# Reshaping a nanobody's interface with ribonuclease VapC

The target, ribonuclease VapC from Halobacteriales (possibly one domain of it): MIFLNSSVLADYLRGHEYAGKYAREQKPAALHTSSTVMRELFYGALNHASQSQTIETVAESLSWLEVIPFTFEDAAEAAAIREELYSNGTPIQTPDVLLAGSVRRAGGTVVTRDRDFEHVEDLDVERRPQEH

The starting nanobody, numbered sequentially rather than by an antibody scheme: QVQLVESGGGLVQAGGSLRLSCAASGFTYPPLVIYWYRQAPGKEREWVAAINSYGDSTEYADSVKGRFTISRDNAKNTVYLQMNSLKPEDTAVYYCYVLGKSEYWGQGTQVTVSA

In silico complex, binder last:
Amino acid sequence: MIFLNSSVLADYLRGHEYAGKYAREQKPAALHTSSTVMRELFYGALNHASQSQTIETVAESLSWLEVIPFTFEDAAEAAAIREELYSNGTPIQTPDVLLAGSVRRAGGTVVTRDRDFEHVEDLDVERRPQEH
Amino acid sequence: QVQLVESGGGLVQAGGSLRLSCAASGFTYPPLVIYWYRQAPGKEREWVAAINSYGDSTEYADSVKGRFTISRDNAKNTVYLQMNSLKPEDTAVYYCYVLGKSEYWGQGTQVTVSA
Repeated sequence: MIFLNSSVLADYLRGHEYAGKYAREQKPAALHTSSTVMRELFYGALNHASQSQTIETVAESLSWLEVIPFTFEDAAEAAAIREELYSNGTPIQTPDVLLAGSVRRAGGTVVTRDRDFEHVEDLDVERRPQEH
Repeated sequence: QVQLVESGGGLVQAGGSLRLSCAASGFTYPPLVIYWYRQAPGKEREWVAAINSYGDSTEYADSVKGRFTISRDNAKNTVYLQMNSLKPEDTAVYYCYVLGKSEYWGQGTQVTVSA
């Protein structure tokens, strides 16, 4: 299962070519994200002043995604990841820990612009855009 | 019914200009990102430009940067592609595109640039 994080989806919503290309090339397969990522994107939309940007327009623009609820079991996995990161001295931001919990529990892959997910043990990470 | 309708194509001499329009209808809400693509004879469809719903974030293929400008008028639900300094290599059918629950393509508009 492939999960897009907030950095990639925000770039998609801005029209960045690498993100749009990824979504188009992968769209026959179900692409996923977590409801916690959607919360971040909805909040970003509500803070944008132009064009009646709304929760509904973001949801419509991302209607090709499957949004996975953040579950009780994901919360347990995210707590374990947080502890592992502290023990290794490599803390990452809480929203990323929540997504990592959902993705690792599902045995999936996170697609991200950031290196931070690479600190999470037993998590498949795909970085985008690809370096030259 | 979701529809994308391109217009404004035609025949123009090299160095000339054209403005393409893409009228979007049938969406519950305006799509956030609208793309322009083009397909030259015997070639694969290639990306040209993108614009977000705000009109404040645009991106262009390297081959058209500085010559093409994408814009939108959300009151008319229409996206524009202003093409300046046209070259014979710009000859193609131009399509607008939206990714929603499925792919939505317009029927295209022909642009022909003569030497």

All structures and binding outcomes here are predictions, with no experimental measurements behind them.

## The loop edges

Variant 1, Y29→E + D56→N + G100→Q, had a predicted association on par with the starting design, which was retained. In CDR1, E29 lay against target E56, T57 and E60 as the tyrosine had, suggesting that the ring was dispensable. Q100 in CDR3 reached target E60, while CDR2 lost contacts, including position 56's faint touch on target H48.

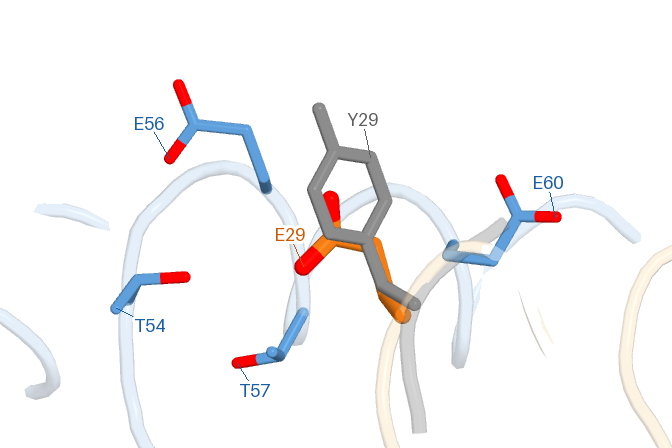
Y29→E beside target E56, T57 and E60, with the old side chain gray, the new one orange and target residues blue. These views use one predicted model apiece and draw its polar contacts as dashes; the text counts only contacts that most of the models share.

## Tyrosines across the binding face

Variant 2, A50→R + Y54→F, was predicted to underperform the starting design. In CDR2, A50 had grazed target G15, while Y54 had rested against target H48 and S50 and hydrogen-bonded to Q53. No reliable pose emerged, so crowding by arginine and loss of the hydroxyl were only possible explanations.

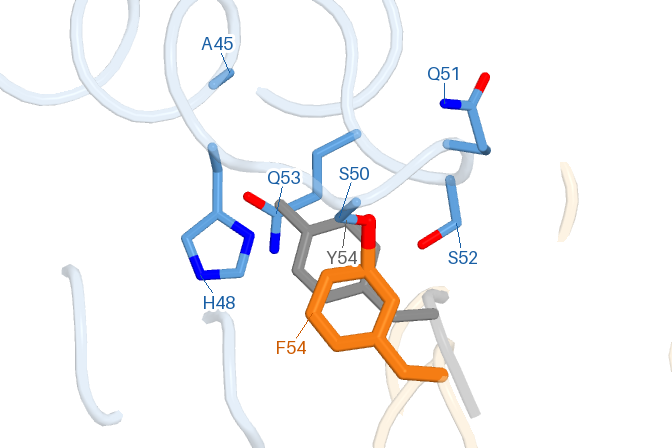
Y54→F near target H48, S50 and Q53.

Variant 3, Y54→D + Y97→P + E103→L, was expected to bind more weakly than the starting design. Besides removing the CDR2 ring, it replaced CDR3 residues that had met target R24 and K27. The new contacts were uncertain, though proline, which lacks a backbone NH, may have disturbed the strand leading into CDR3.

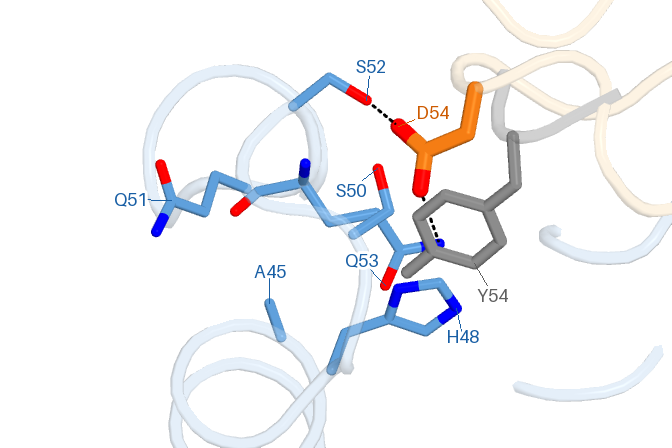
Y54→D near target H48, S50 and Q53.

For variant 4, Y35→H + Y97→D, the modelled association was less favorable than the starting design's. Y35 in CDR1 had brushed target Y12 and G20, and Y97 had leaned on target R24. Aspartate could in principle pair with that arginine, but the complex was too uncertain to show it.

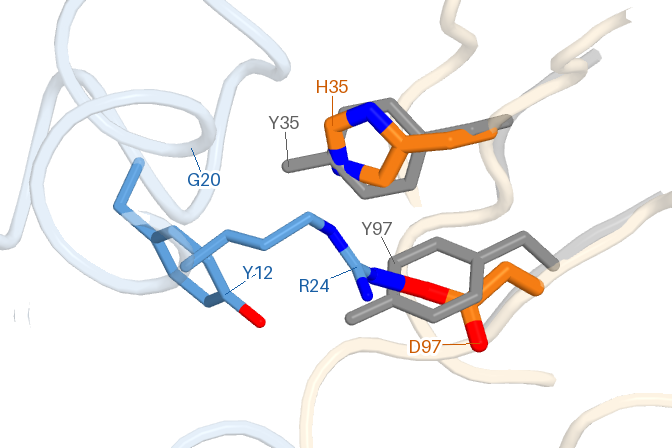
Y35→H + Y97→D with target Y12, G20 and R24.

## CDR1 and CDR2 around target L13 and R14

Variant 5, V33→I + Y54→F + G100→L, outperformed the start in the predictions and became the best design so far. In CDR1, I33 met target Y12 and L13, where valine had met L13 and G15, and L100 added packing against target E60. F54 exchanged the tyrosine's contacts for one with target S52. Extra nonpolar surface may have outweighed lost hydrogen bonds, but no single substitution could be credited.

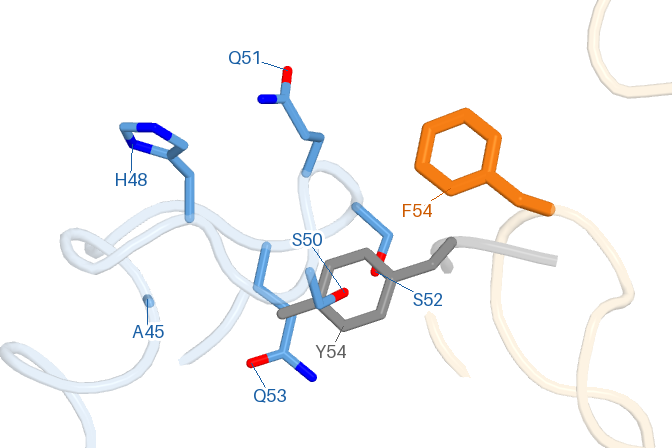
Y54→F among target H48, S50, S52 and Q53.

Variant 6, I33→V + S57→R, was expected to bind about as well as the best design so far, and was not kept. V33 left target Y12 and L13 for G15. In CDR2, R57 replaced serine's hydrogen bond to the target R14 backbone with one to target H16, and packed against both residues. Gains and losses may have cancelled.

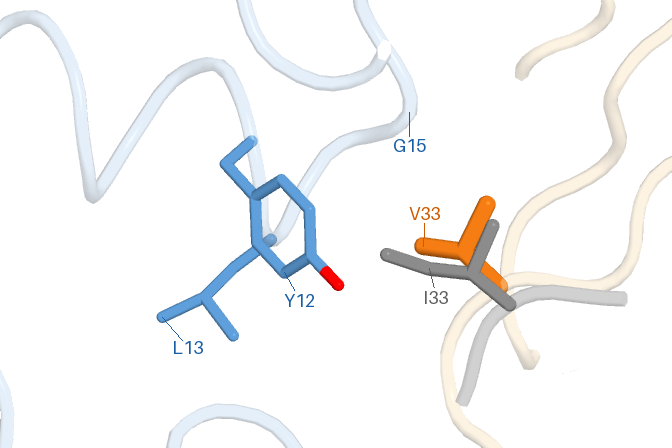
I33→V beside target Y12, L13 and G15.

For variant 7, I33→L + F54→R + K101→G, the computed association was far less favorable than for the best design so far. I33 had contacted target Y12 and L13, F54 target S52, and K101 target S63, partly through a backbone hydrogen bond. Glycine could still make that bond but might loosen CDR3. Without a dependable pose, the cause stayed unresolved.

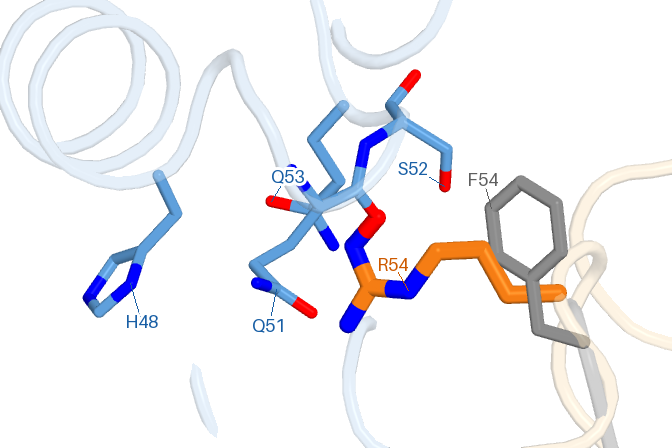
F54→R near target H48, S52 and Q53.

Variant 8, F54→Y + G55→E, was predicted to outperform the best design so far by a wide margin, and replaced it. Whereas F54 had touched target S52, Y54 settled among target L13, A45 and V58 and hydrogen-bonded to the target L41 backbone. Such a site suits tyrosine, offering nonpolar walls for the ring and a polar partner for its tip.

E55 formed a salt bridge with target R14, where glycine had made no lasting contact, and binder D56 gained a hydrogen bond to target S50. The starting design also had Y54, but outside this pocket, so the new seating probably depended on other residues, perhaps E55.

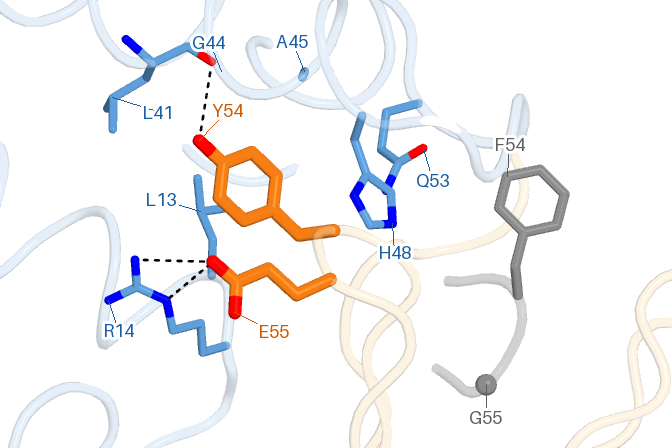
F54→Y + G55→E with target L13, R14, L41 and A45, the old binder laid onto the new pose.

Variant 9, L32→R + N52→T + S53→R, was expected to bind far more weakly than the best design so far. L32 had lain against target T57, V58 and S61, N52 had hydrogen-bonded to the target R14 backbone, and the S53 backbone had bonded to target S52. The binder could not be placed with confidence, but bulky, charged arginines plausibly fitted poorly around the pocket.

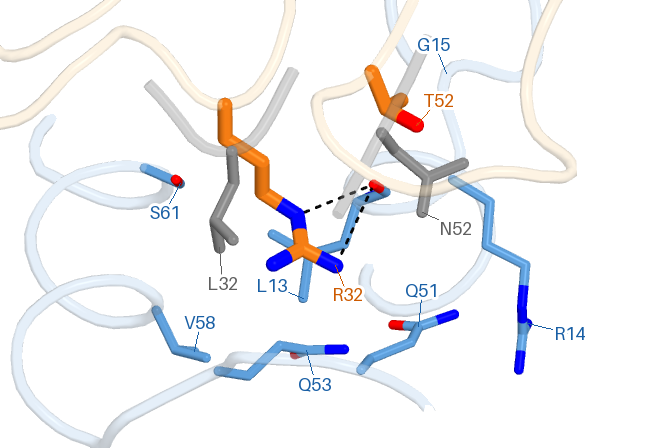
L32→R + N52→T with target L13, R14, V58 and S61.

## CDR3 and the target's charged residues

For variant 10, Y35→H + Y97→D on this newer background, predicted association was disfavored relative to the best design so far. D97 turned packing against target R24 into a salt bridge, while H35, like the tyrosine, made only glancing contacts. Elsewhere, binder Y54 lost target A45 and binder D56 lost its bond to target S50, which may have outweighed the new charge pair.

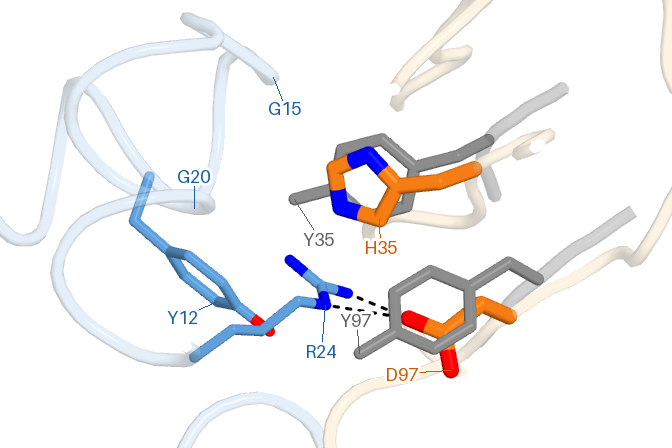
Y35→H + Y97→D with target Y12, G15, G20 and R24.

Variant 11, Y54→N + L100→R, fell far short of the best design so far in the predictions. R100 kept leucine's contact with target E60 and added a salt bridge. N54, however, sat outside the pocket, skimming target H48, S50 and S52, and binder N52 lost its backbone partner on target R14. A small polar amide apparently could not replace the buried ring.

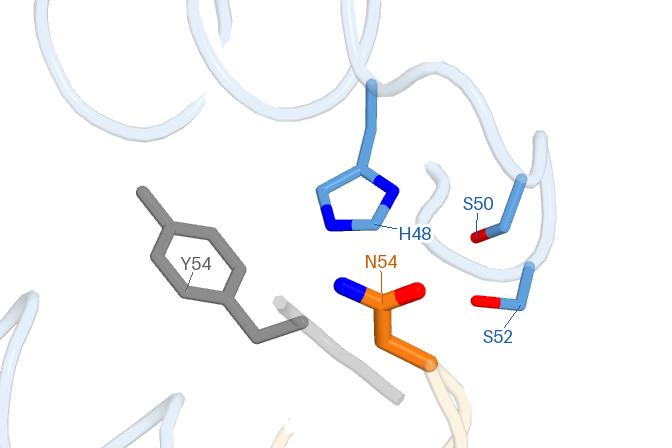
Y54→N near target H48, S50 and S52, the old binder laid onto the new pose.

Variant 12, Y35→H + Y97→D + S102→K, was expected to bind more strongly than the best design so far, and was carried forward. H35 sat against target G15, which tyrosine had only brushed. D97 again paired with target R24, and binder L99 and E103 now packed against that arginine too. Only S102→K separated this variant from variant 10, so it made the difference here. Yet neither serine nor lysine held a steady target contact, leaving the mechanism unexplained.

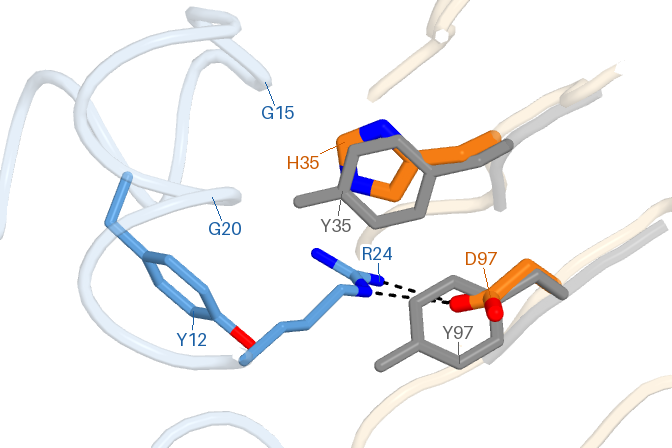
Y35→H + Y97→D beside target Y12, G15, G20 and R24.

## CDR1 and its neighbors

For variant 13, Y29→N + L32→V + H35→F, modelled association was strongly disfavored against the best design so far. N29 gave up target E56 but hydrogen-bonded to E60, V32 retained target S61, and F35 shifted from target G15 to Y12. These exchanges looked modest. The larger cost may have arisen in CDR2, where Y54 lost target V58 and its bond to the target L41 backbone.

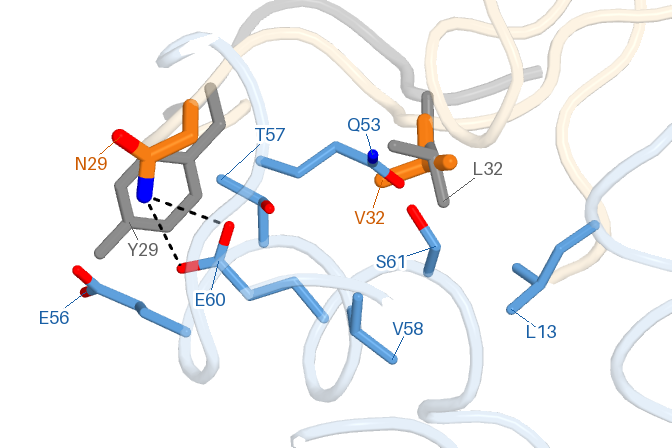
Y29→N + L32→V with target E56, T57, E60 and S61.

Variant 14, I33→L + A50→L + L99→P, was predicted to trail the best design so far by a long way. I33 had met target Y12 and L13, A50 target G15, and L99 target Y12, A23, R24 and W64. Proline may have distorted CDR3, and leucine may have crowded position 50, but there was no trustworthy pose to check either idea.

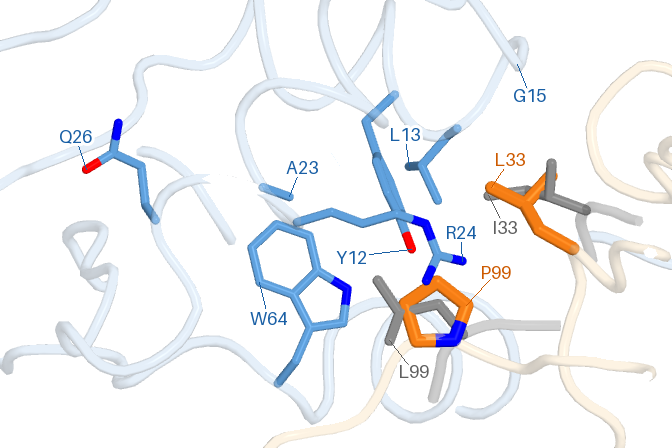
I33→L + L99→P with target Y12, L13, A23, R24 and W64.

Variant 15, T28→R + S53→Y, was expected to bind more weakly than the best design so far. R28, like threonine, hardly reached target E60. Y53 lay against target S52, whereas the serine's backbone had bonded to target Q53. Binder N52 lost its packing on target L13 and its bond to target R14, suggesting that the added ring displaced CDR2.

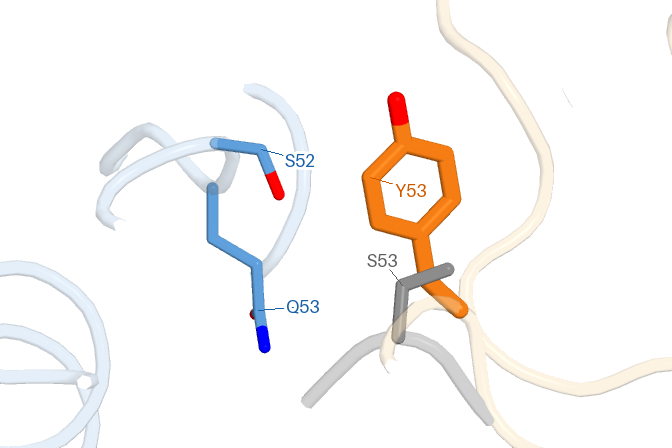
S53→Y beside target S52 and Q53.

## The whole interface

Variant 12 was the best overall, with a confidently modelled interface and far better predicted binding than the start. Its net changes were V33→I + Y35→H + G55→E + Y97→D + G100→L + S102→K.

Its sequence: QVQLVESGGGLVQAGGSLRLSCAASGFTYPPLIIHWYRQAPGKEREWVAAINSYEDSTEYADSVKGRFTISRDNAKNTVYLQMNSLKPEDTAVYYCDVLLKKEYWGQGTQVTVSA

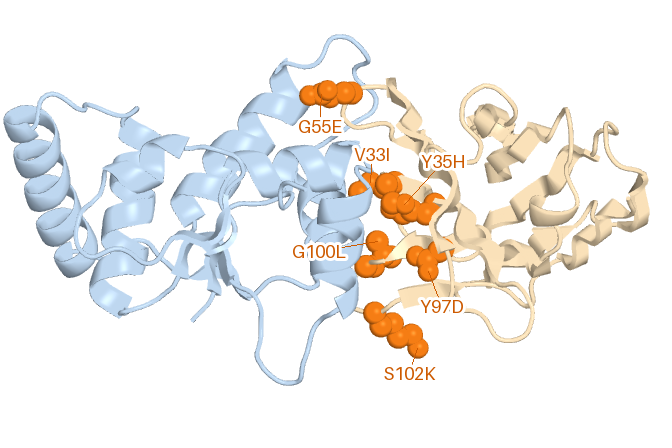
The final complex, with the target pale blue, the binder pale orange and side chains that differ from the start as orange spheres.

The predictions favored a CDR2 anchored by tyrosine at 54, seated among target L13, A45 and V58, with binder N52 and an acidic residue at 55 engaging target R14. They favored aliphatic side chains at binder 32, 33, 99 and 100, although none was tested alone. Aspartate at 97, facing target R24, and histidine at 35 were favored only alongside lysine at 102.

They disfavored combinations that put a charged or small polar residue at binder 54, bulk at 50 or 53, or proline at 97 or 99. Nor did they reward a new salt bridge or hydrogen bond when it came with a loosening of binder Y54 in its pocket.